Student: Which surface of the target, protein ApaG from Alphaproteobacteria, does this 73-residue minibinder cover?

Target: MKAFFPHAETTRGITVRVSVSFLPEQSEPARGRWFWAYHIRIENEGDMAVQLMTRHWRITDGRGAQHEVEGEGVVGEQPLIVPGGAFDYVSGCPLTTPTGYMKGSYHMIGEDGSTFDVAIPRFPLTAPAVAN

Starting binder: SKFNRDFLKSLKKLLKEEGVEPDKAAKVIKAFLDYAKSGGKAEYLFEFVKVAAKELDDKQYEAFVYLIAEFFL

Predicted complex (target, then binder):
Amino acid sequence: MKAFFPHAETTRGITVRVSVSFLPEQSEPARGRWFWAYHIRIENEGDMAVQLMTRHWRITDGRGAQHEVEGEGVVGEQPLIVPGGAFDYVSGCPLTTPTGYMKGSYHMIGEDGSTFDVAIPRFPLTAPAVAN
Amino acid sequence: SKFNRDFLKSLKKLLKEEGVEPDKAAKVIKAFLDYAKSGGKAEYLFEFVKVAAKELDDKQYEAFVYLIAEFFL
């Protein structure tokens, strides 16, 4: 069956989709360690190729503390995404709280030399409730 | 790849500077090398994080979280 993405946002024909999973085996709540995987799909429904150059994230934890990340590419790649094409990747986010959220953007260069930011939809990081 | 080499270099530096015991450091490094050999498959990323969470103490793990944020977020 097809992948399910609860979170999506479109900027200039580029759609960023996000799916998030809490990973209990990579987490240790008793020690304040929570880890989520996220799957991002970037679809180009526009009429020109775009290349992802840099990423910017703002991560907010359950205490309201914010951390910003900026860097080249995603997991070591700066994909070129042609019209009708897509790029998928999986990464992960650790927090020291059982809740939080992420939002961000990708800086793109179009084949016509234009530059623009593509929004990443805000998505929550939520651990399942503890029974006790 | 350059991403893998840069991360590994930073990981080794972190493990040394944070005083991780050699046996524990070896396990963490091996888990990353397995991830790199896989071509960056998600299941190997998850295993790498699991090994780090198991082997590192709280201070060491905090430093690891910043390193993960720099390269993988």

Tutor: It covers several strands and their adjoining loops, a mixture of aromatic, small and charged residues, mainly using its third and fourth helices. All the structures and binding effects we discuss are computed, not measured. Each variant is compared with the reference, the best design so far, which is initially the starting binder.

Student: What is your verdict on A53F: a help, a hindrance, or neither?

Tutor: A predicted hindrance. In helix 3, phenylalanine keeps alanine's backbone hydrogen bond to target Arg33 and adds packing against target Gln26, Ser27 and Phe35. Those contacts don't explain the decline.

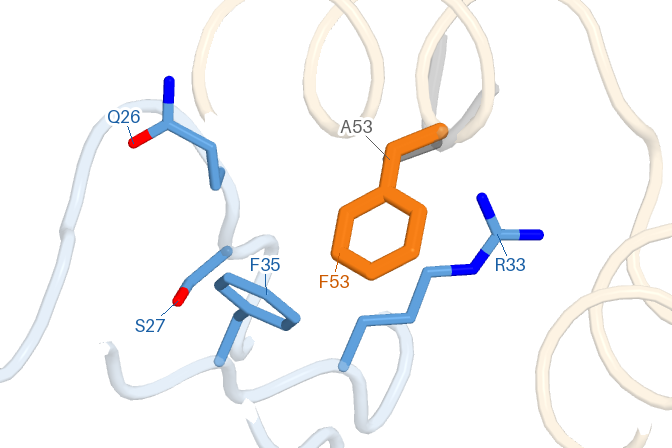
A53F, with the old side chain gray, the new one orange, and target Gln26, Ser27, Arg33 and Phe35 blue. Each close-up shows one of several predicted models, with close polar atoms joined by dashes; the text follows the consensus of the predictions, so the two can differ.

Student: Does Y61M damage binding?

Tutor: It doesn't; predicted binding is stable. Like tyrosine, methionine rests against target Arg33 from helix 4, and it also reaches target Phe35. Other contacts come and go, and Tyr61 stays.

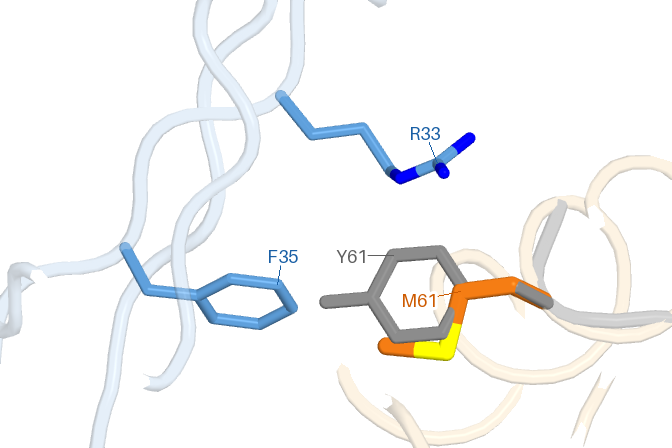
Y61M near target Arg33 and Phe35, with the old binder laid onto the new pose.

Student: What does L45S do to affinity?

Tutor: It sharply reduces predicted affinity. Binder Leu45, in helix 3, lies against target Ser91, whereas the serine variant cannot be placed reliably. The position may need a larger, less polar side chain.

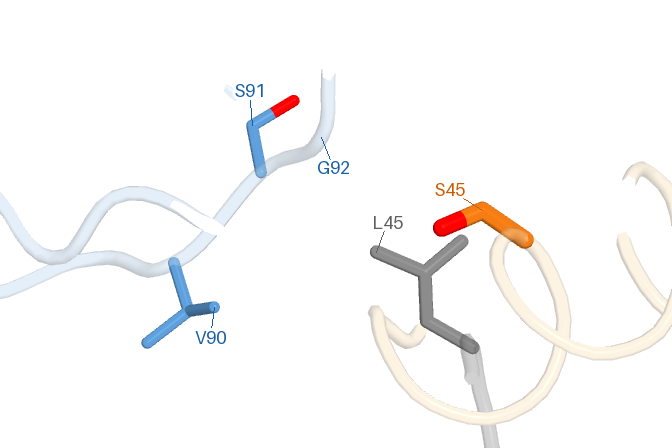
L45S with target Val90, Ser91 and Gly92.

Student: Is it true that D58Y leaves binding unaffected?

Tutor: No, modelled binding drops steeply. Binder Asp58, in helix 4, forms salt bridges with target Arg31 and Arg33, while tyrosine only grazes Arg33. The lost charge pairing may not be the whole explanation.

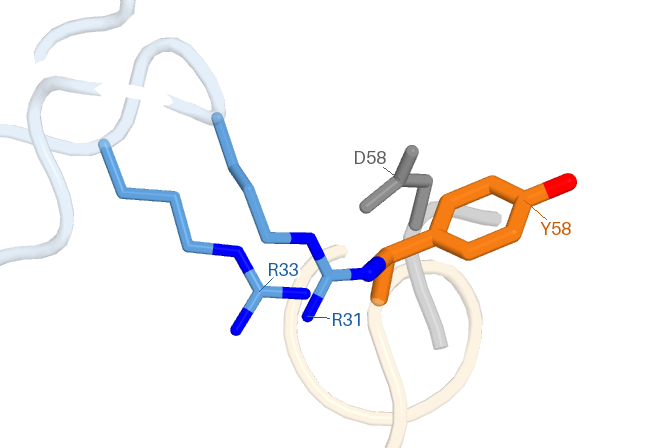
D58Y with target Arg31 and Arg33.

Student: Does the design bind better with L45Y?

Tutor: Yes, it is predicted to, and this variant becomes the reference. Tyrosine keeps leucine's contact with target Ser91, extends to target Phe35 and Gly92, and hydrogen-bonds to the Gly92 backbone. A ring tipped with a hydroxyl plausibly suits a strand where glycine leaves the backbone accessible.

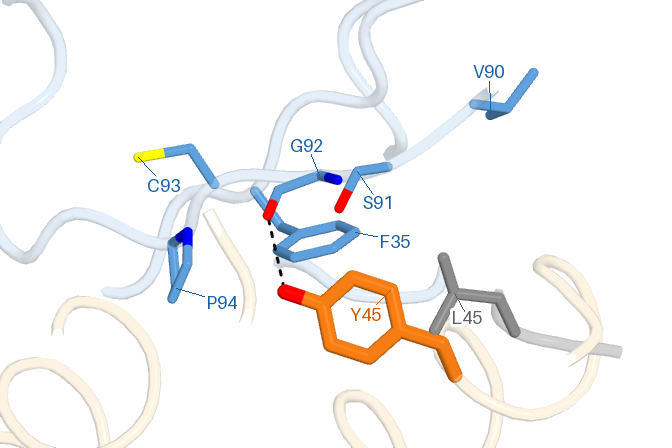
L45Y with target Phe35 and Val90 through Pro94.

Student: Is K50Q a help, a hindrance, or neither?

Tutor: Neither, really, in the predictions. Binder Lys50, in helix 3, has a salt bridge to target Glu25. Glutamine trades that for a hydrogen bond to the same residue's backbone and still touches target Glu25 and Gln26. Lys50 stays.

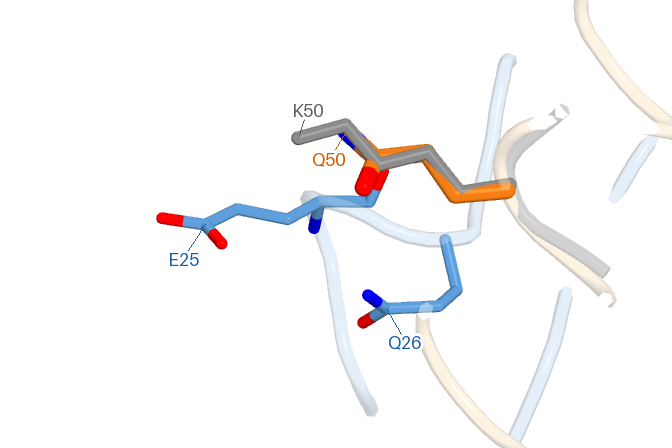
K50Q with target Glu25 and Gln26.

Student: Assess whether Y61N damages binding.

Tutor: It doesn't; computed binding holds steady. Asparagine loses tyrosine's contact with target Thr96 but still meets target Arg33, so the ring seems dispensable. The reference is unchanged.

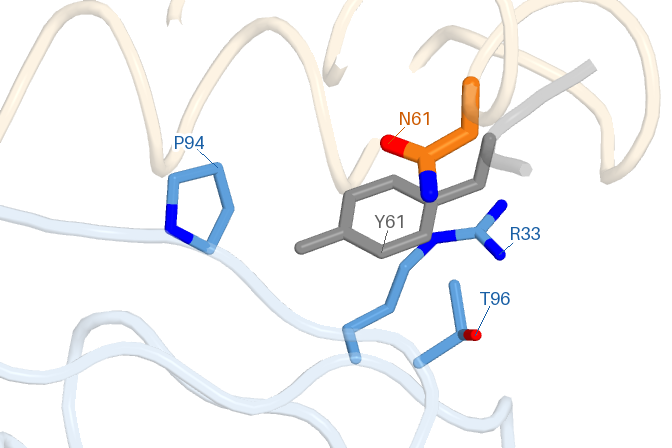
Y61N with target Arg33, Pro94 and Thr96.

Student: How does D58W affect affinity?

Tutor: It leaves predicted affinity about where it is, and Asp58 stays. Tryptophan gives up both salt bridges and only brushes target Arg33, just as tyrosine does. The reference now carries Tyr45, but the contacts don't explain why the two aromatic substitutions fare so differently.

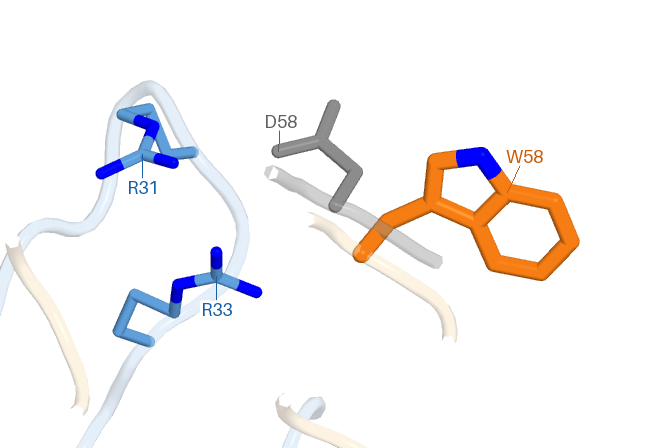
D58W with target Arg31 and Arg33.

Student: Would Y45K leave binding unaffected?

Tutor: No, expected binding falls a long way. Lysine hydrogen-bonds to target Ser91 but loses the ring's packing against target Phe35, Ser91 and Gly92, along with the bond to the Gly92 backbone. A flexible, charged chain seems a poor replacement for that broad surface.

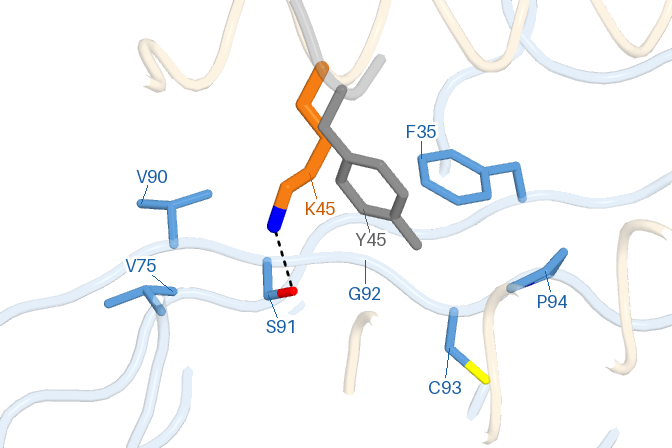
Y45K with target Phe35, Val75 and Val90 through Pro94.

Student: Is binding better with K50R?

Tutor: No, it is predicted to be about the same, so Lys50 remains. Arginine keeps the contact with target Gln26 but loses those with target Glu25. Together with K50Q, this suggests that the salt bridge contributes little.

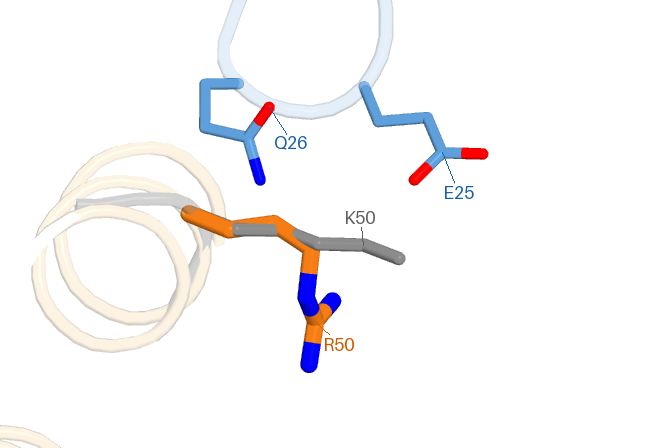
K50R with target Glu25 and Gln26.

Student: What is your verdict on Y45Q?

Tutor: A hindrance to modelled binding. Glutamine preserves the hydrogen bond to the target's Gly92 backbone and adds one to its Ser91, but the ring's packing is gone. Hydrogen bonds alone apparently cannot match tyrosine here.

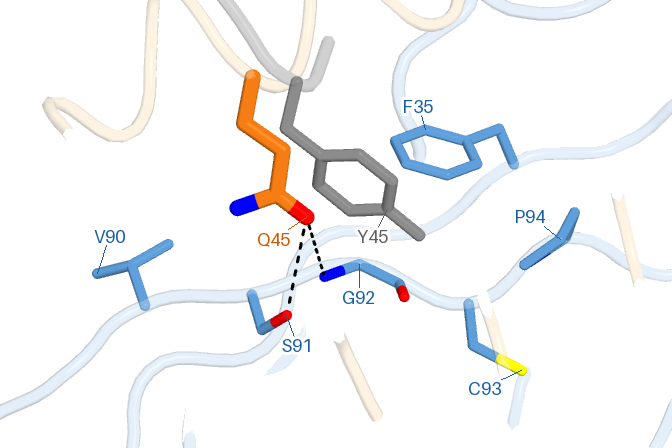
Y45Q with target Phe35 and Val90 through Pro94.

Student: Does L73K damage binding?

Tutor: It does; predicted binding suffers. Leu73, the binder's last residue, nestles among target Tyr38, Ile59, Cys93 and Met102. Lysine exchanges Tyr38 and Cys93 for target Trp57 and Val69, and its backbone hydrogen bond moves from target Arg55 to Trp57. This largely hydrophobic pocket may disfavor a long, positively charged side chain.

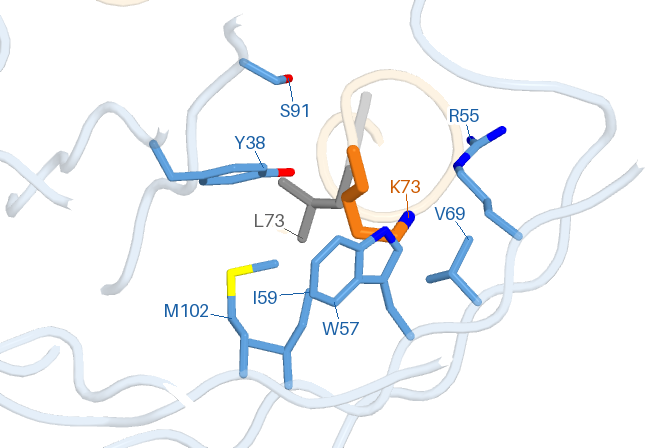
L73K with target Tyr38, Arg55, Trp57, Ile59, Val69 and Met102.

Student: What does K54W do to affinity?

Tutor: It leaves computed affinity essentially alone. Binder Lys54, in helix 3, scarcely reaches target Arg31 and Arg33. Tryptophan gains a backbone hydrogen bond to Arg31, but its ring finds no packing partner. Lys54 stays.

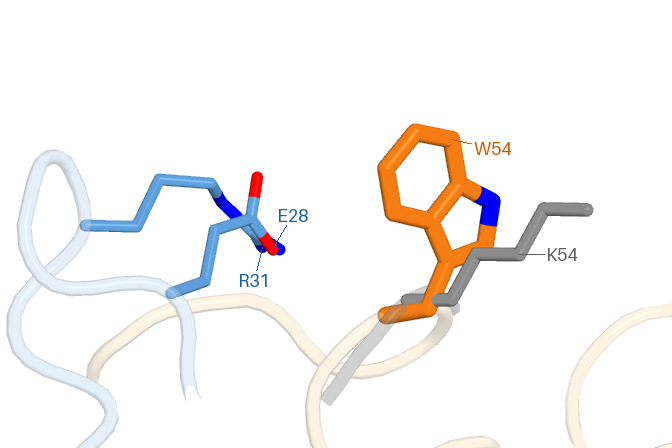
K54W with target Glu28 and Arg31.

Student: Is it true that E70D makes no difference?

Tutor: No, predicted binding rises, and Asp70 joins Tyr45 in the reference. In helix 4, glutamate only skims target Val69, whereas aspartate hydrogen-bonds to target His67 and, through its backbone, to target Arg55. The shorter chain may position the same charge more usefully.

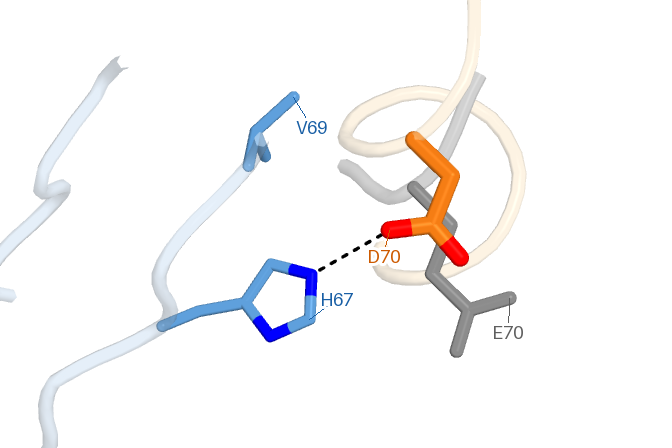
E70D with target His67 and Val69.

Student: Does the design bind better with L73N?

Tutor: Yes, far better in the predictions, and this becomes the reference. Asparagine retains leucine's packing against target Tyr38, Ile59, Cys93 and Met102, though not Trp57, and keeps its backbone bonds to target Arg55 and Trp57. It adds hydrogen bonds to the target's Tyr38 and Gly92 backbone, so a compact, neutral amide probably satisfies polar groups that leucine cannot. Elsewhere, binder Phe72 meets target Val75, and backbone bonds to the target's Arg31 and Arg33 rearrange.

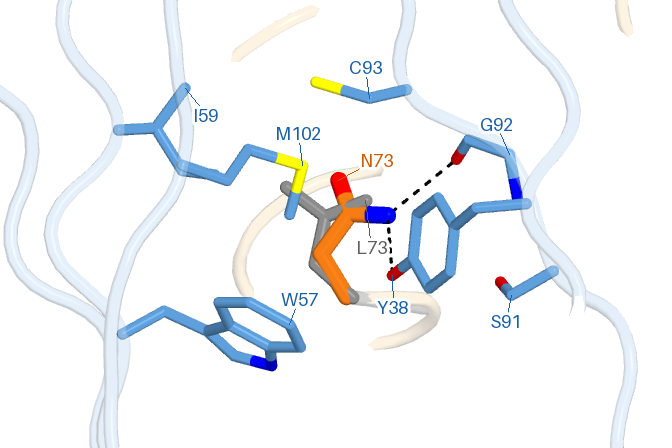
L73N with target Tyr38, Trp57, Ile59, Gly92, Cys93 and Met102.

Student: Does I68L help, hinder, or do neither?

Tutor: It hinders predicted binding. Binder Ile68, in helix 4, sits against target Pro94, which leucine hardly reaches. Binder Tyr45 also loses its hold on target Gly92, although some polar contacts appear elsewhere. Moving the side chain's branch point may disturb the fit along this strand.

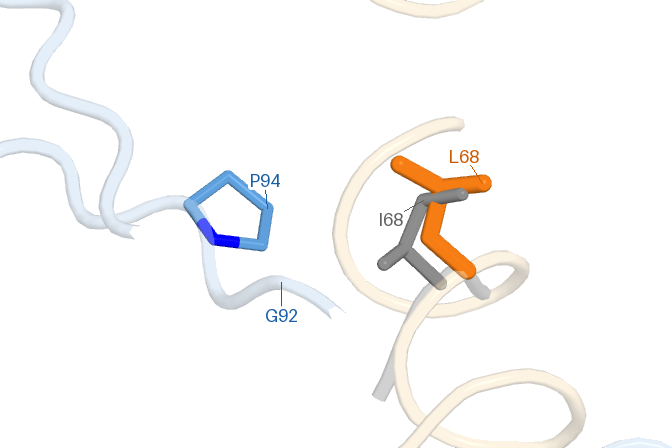
I68L with target Gly92 and Pro94.

Student: Assess whether Y66F damages binding.

Tutor: It doesn't; modelled binding is stable. Either ring leans on target His67 from helix 4, suggesting that the hydroxyl is unnecessary. Tyr66 stays.

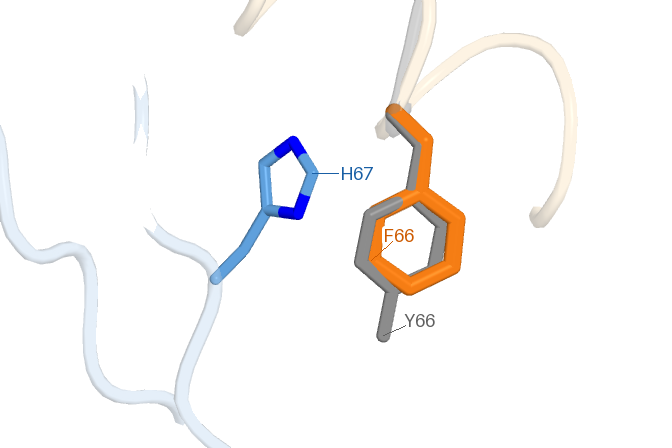
Y66F with target His67.

Student: Which design is best overall?

Tutor: The one carrying L45Y, E70D and L73N. It is predicted to bind far better than the starting binder, with a confidently modelled interface.

Final binder: SKFNRDFLKSLKKLLKEEGVEPDKAAKVIKAFLDYAKSGGKAEYYFEFVKVAAKELDDKQYEAFVYLIADFFN

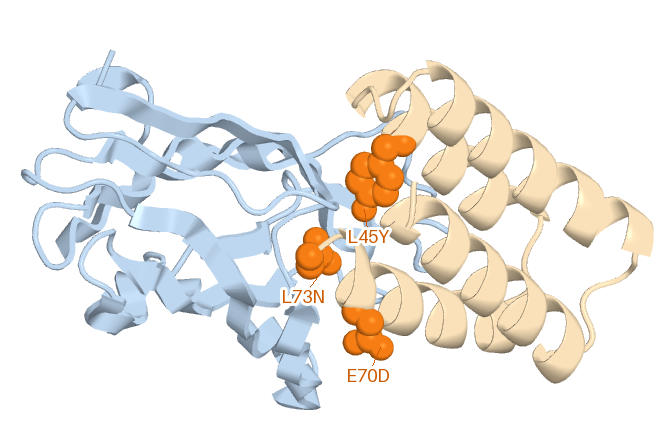
The final complex, with the target pale blue, the binder pale orange, and side chains that differ from the start as orange spheres.

Student: So what does this target want from a binder?

Tutor: The predictions favor side chains that combine packing with hydrogen bonding around target Gly92. At binder position 45 that means tyrosine, which also reaches target Phe35, and at 73 it means asparagine, which also bonds to target Tyr38. They favor a short aspartate at 70 beside target His67, and isoleucine at 68 against target Pro94. Binder Phe3, Phe46 and Phe72 supply further packing, though no substitution tests them.

The predictions argue against serine, lysine or glutamine in place of Tyr45, lysine at 73, phenylalanine at 53 and leucine at 68. Aspartate is the cautious choice at 58, given the mixed results with aromatics, while positions 50, 54, 61 and 66 tolerate the substitutions tried without a predicted gain.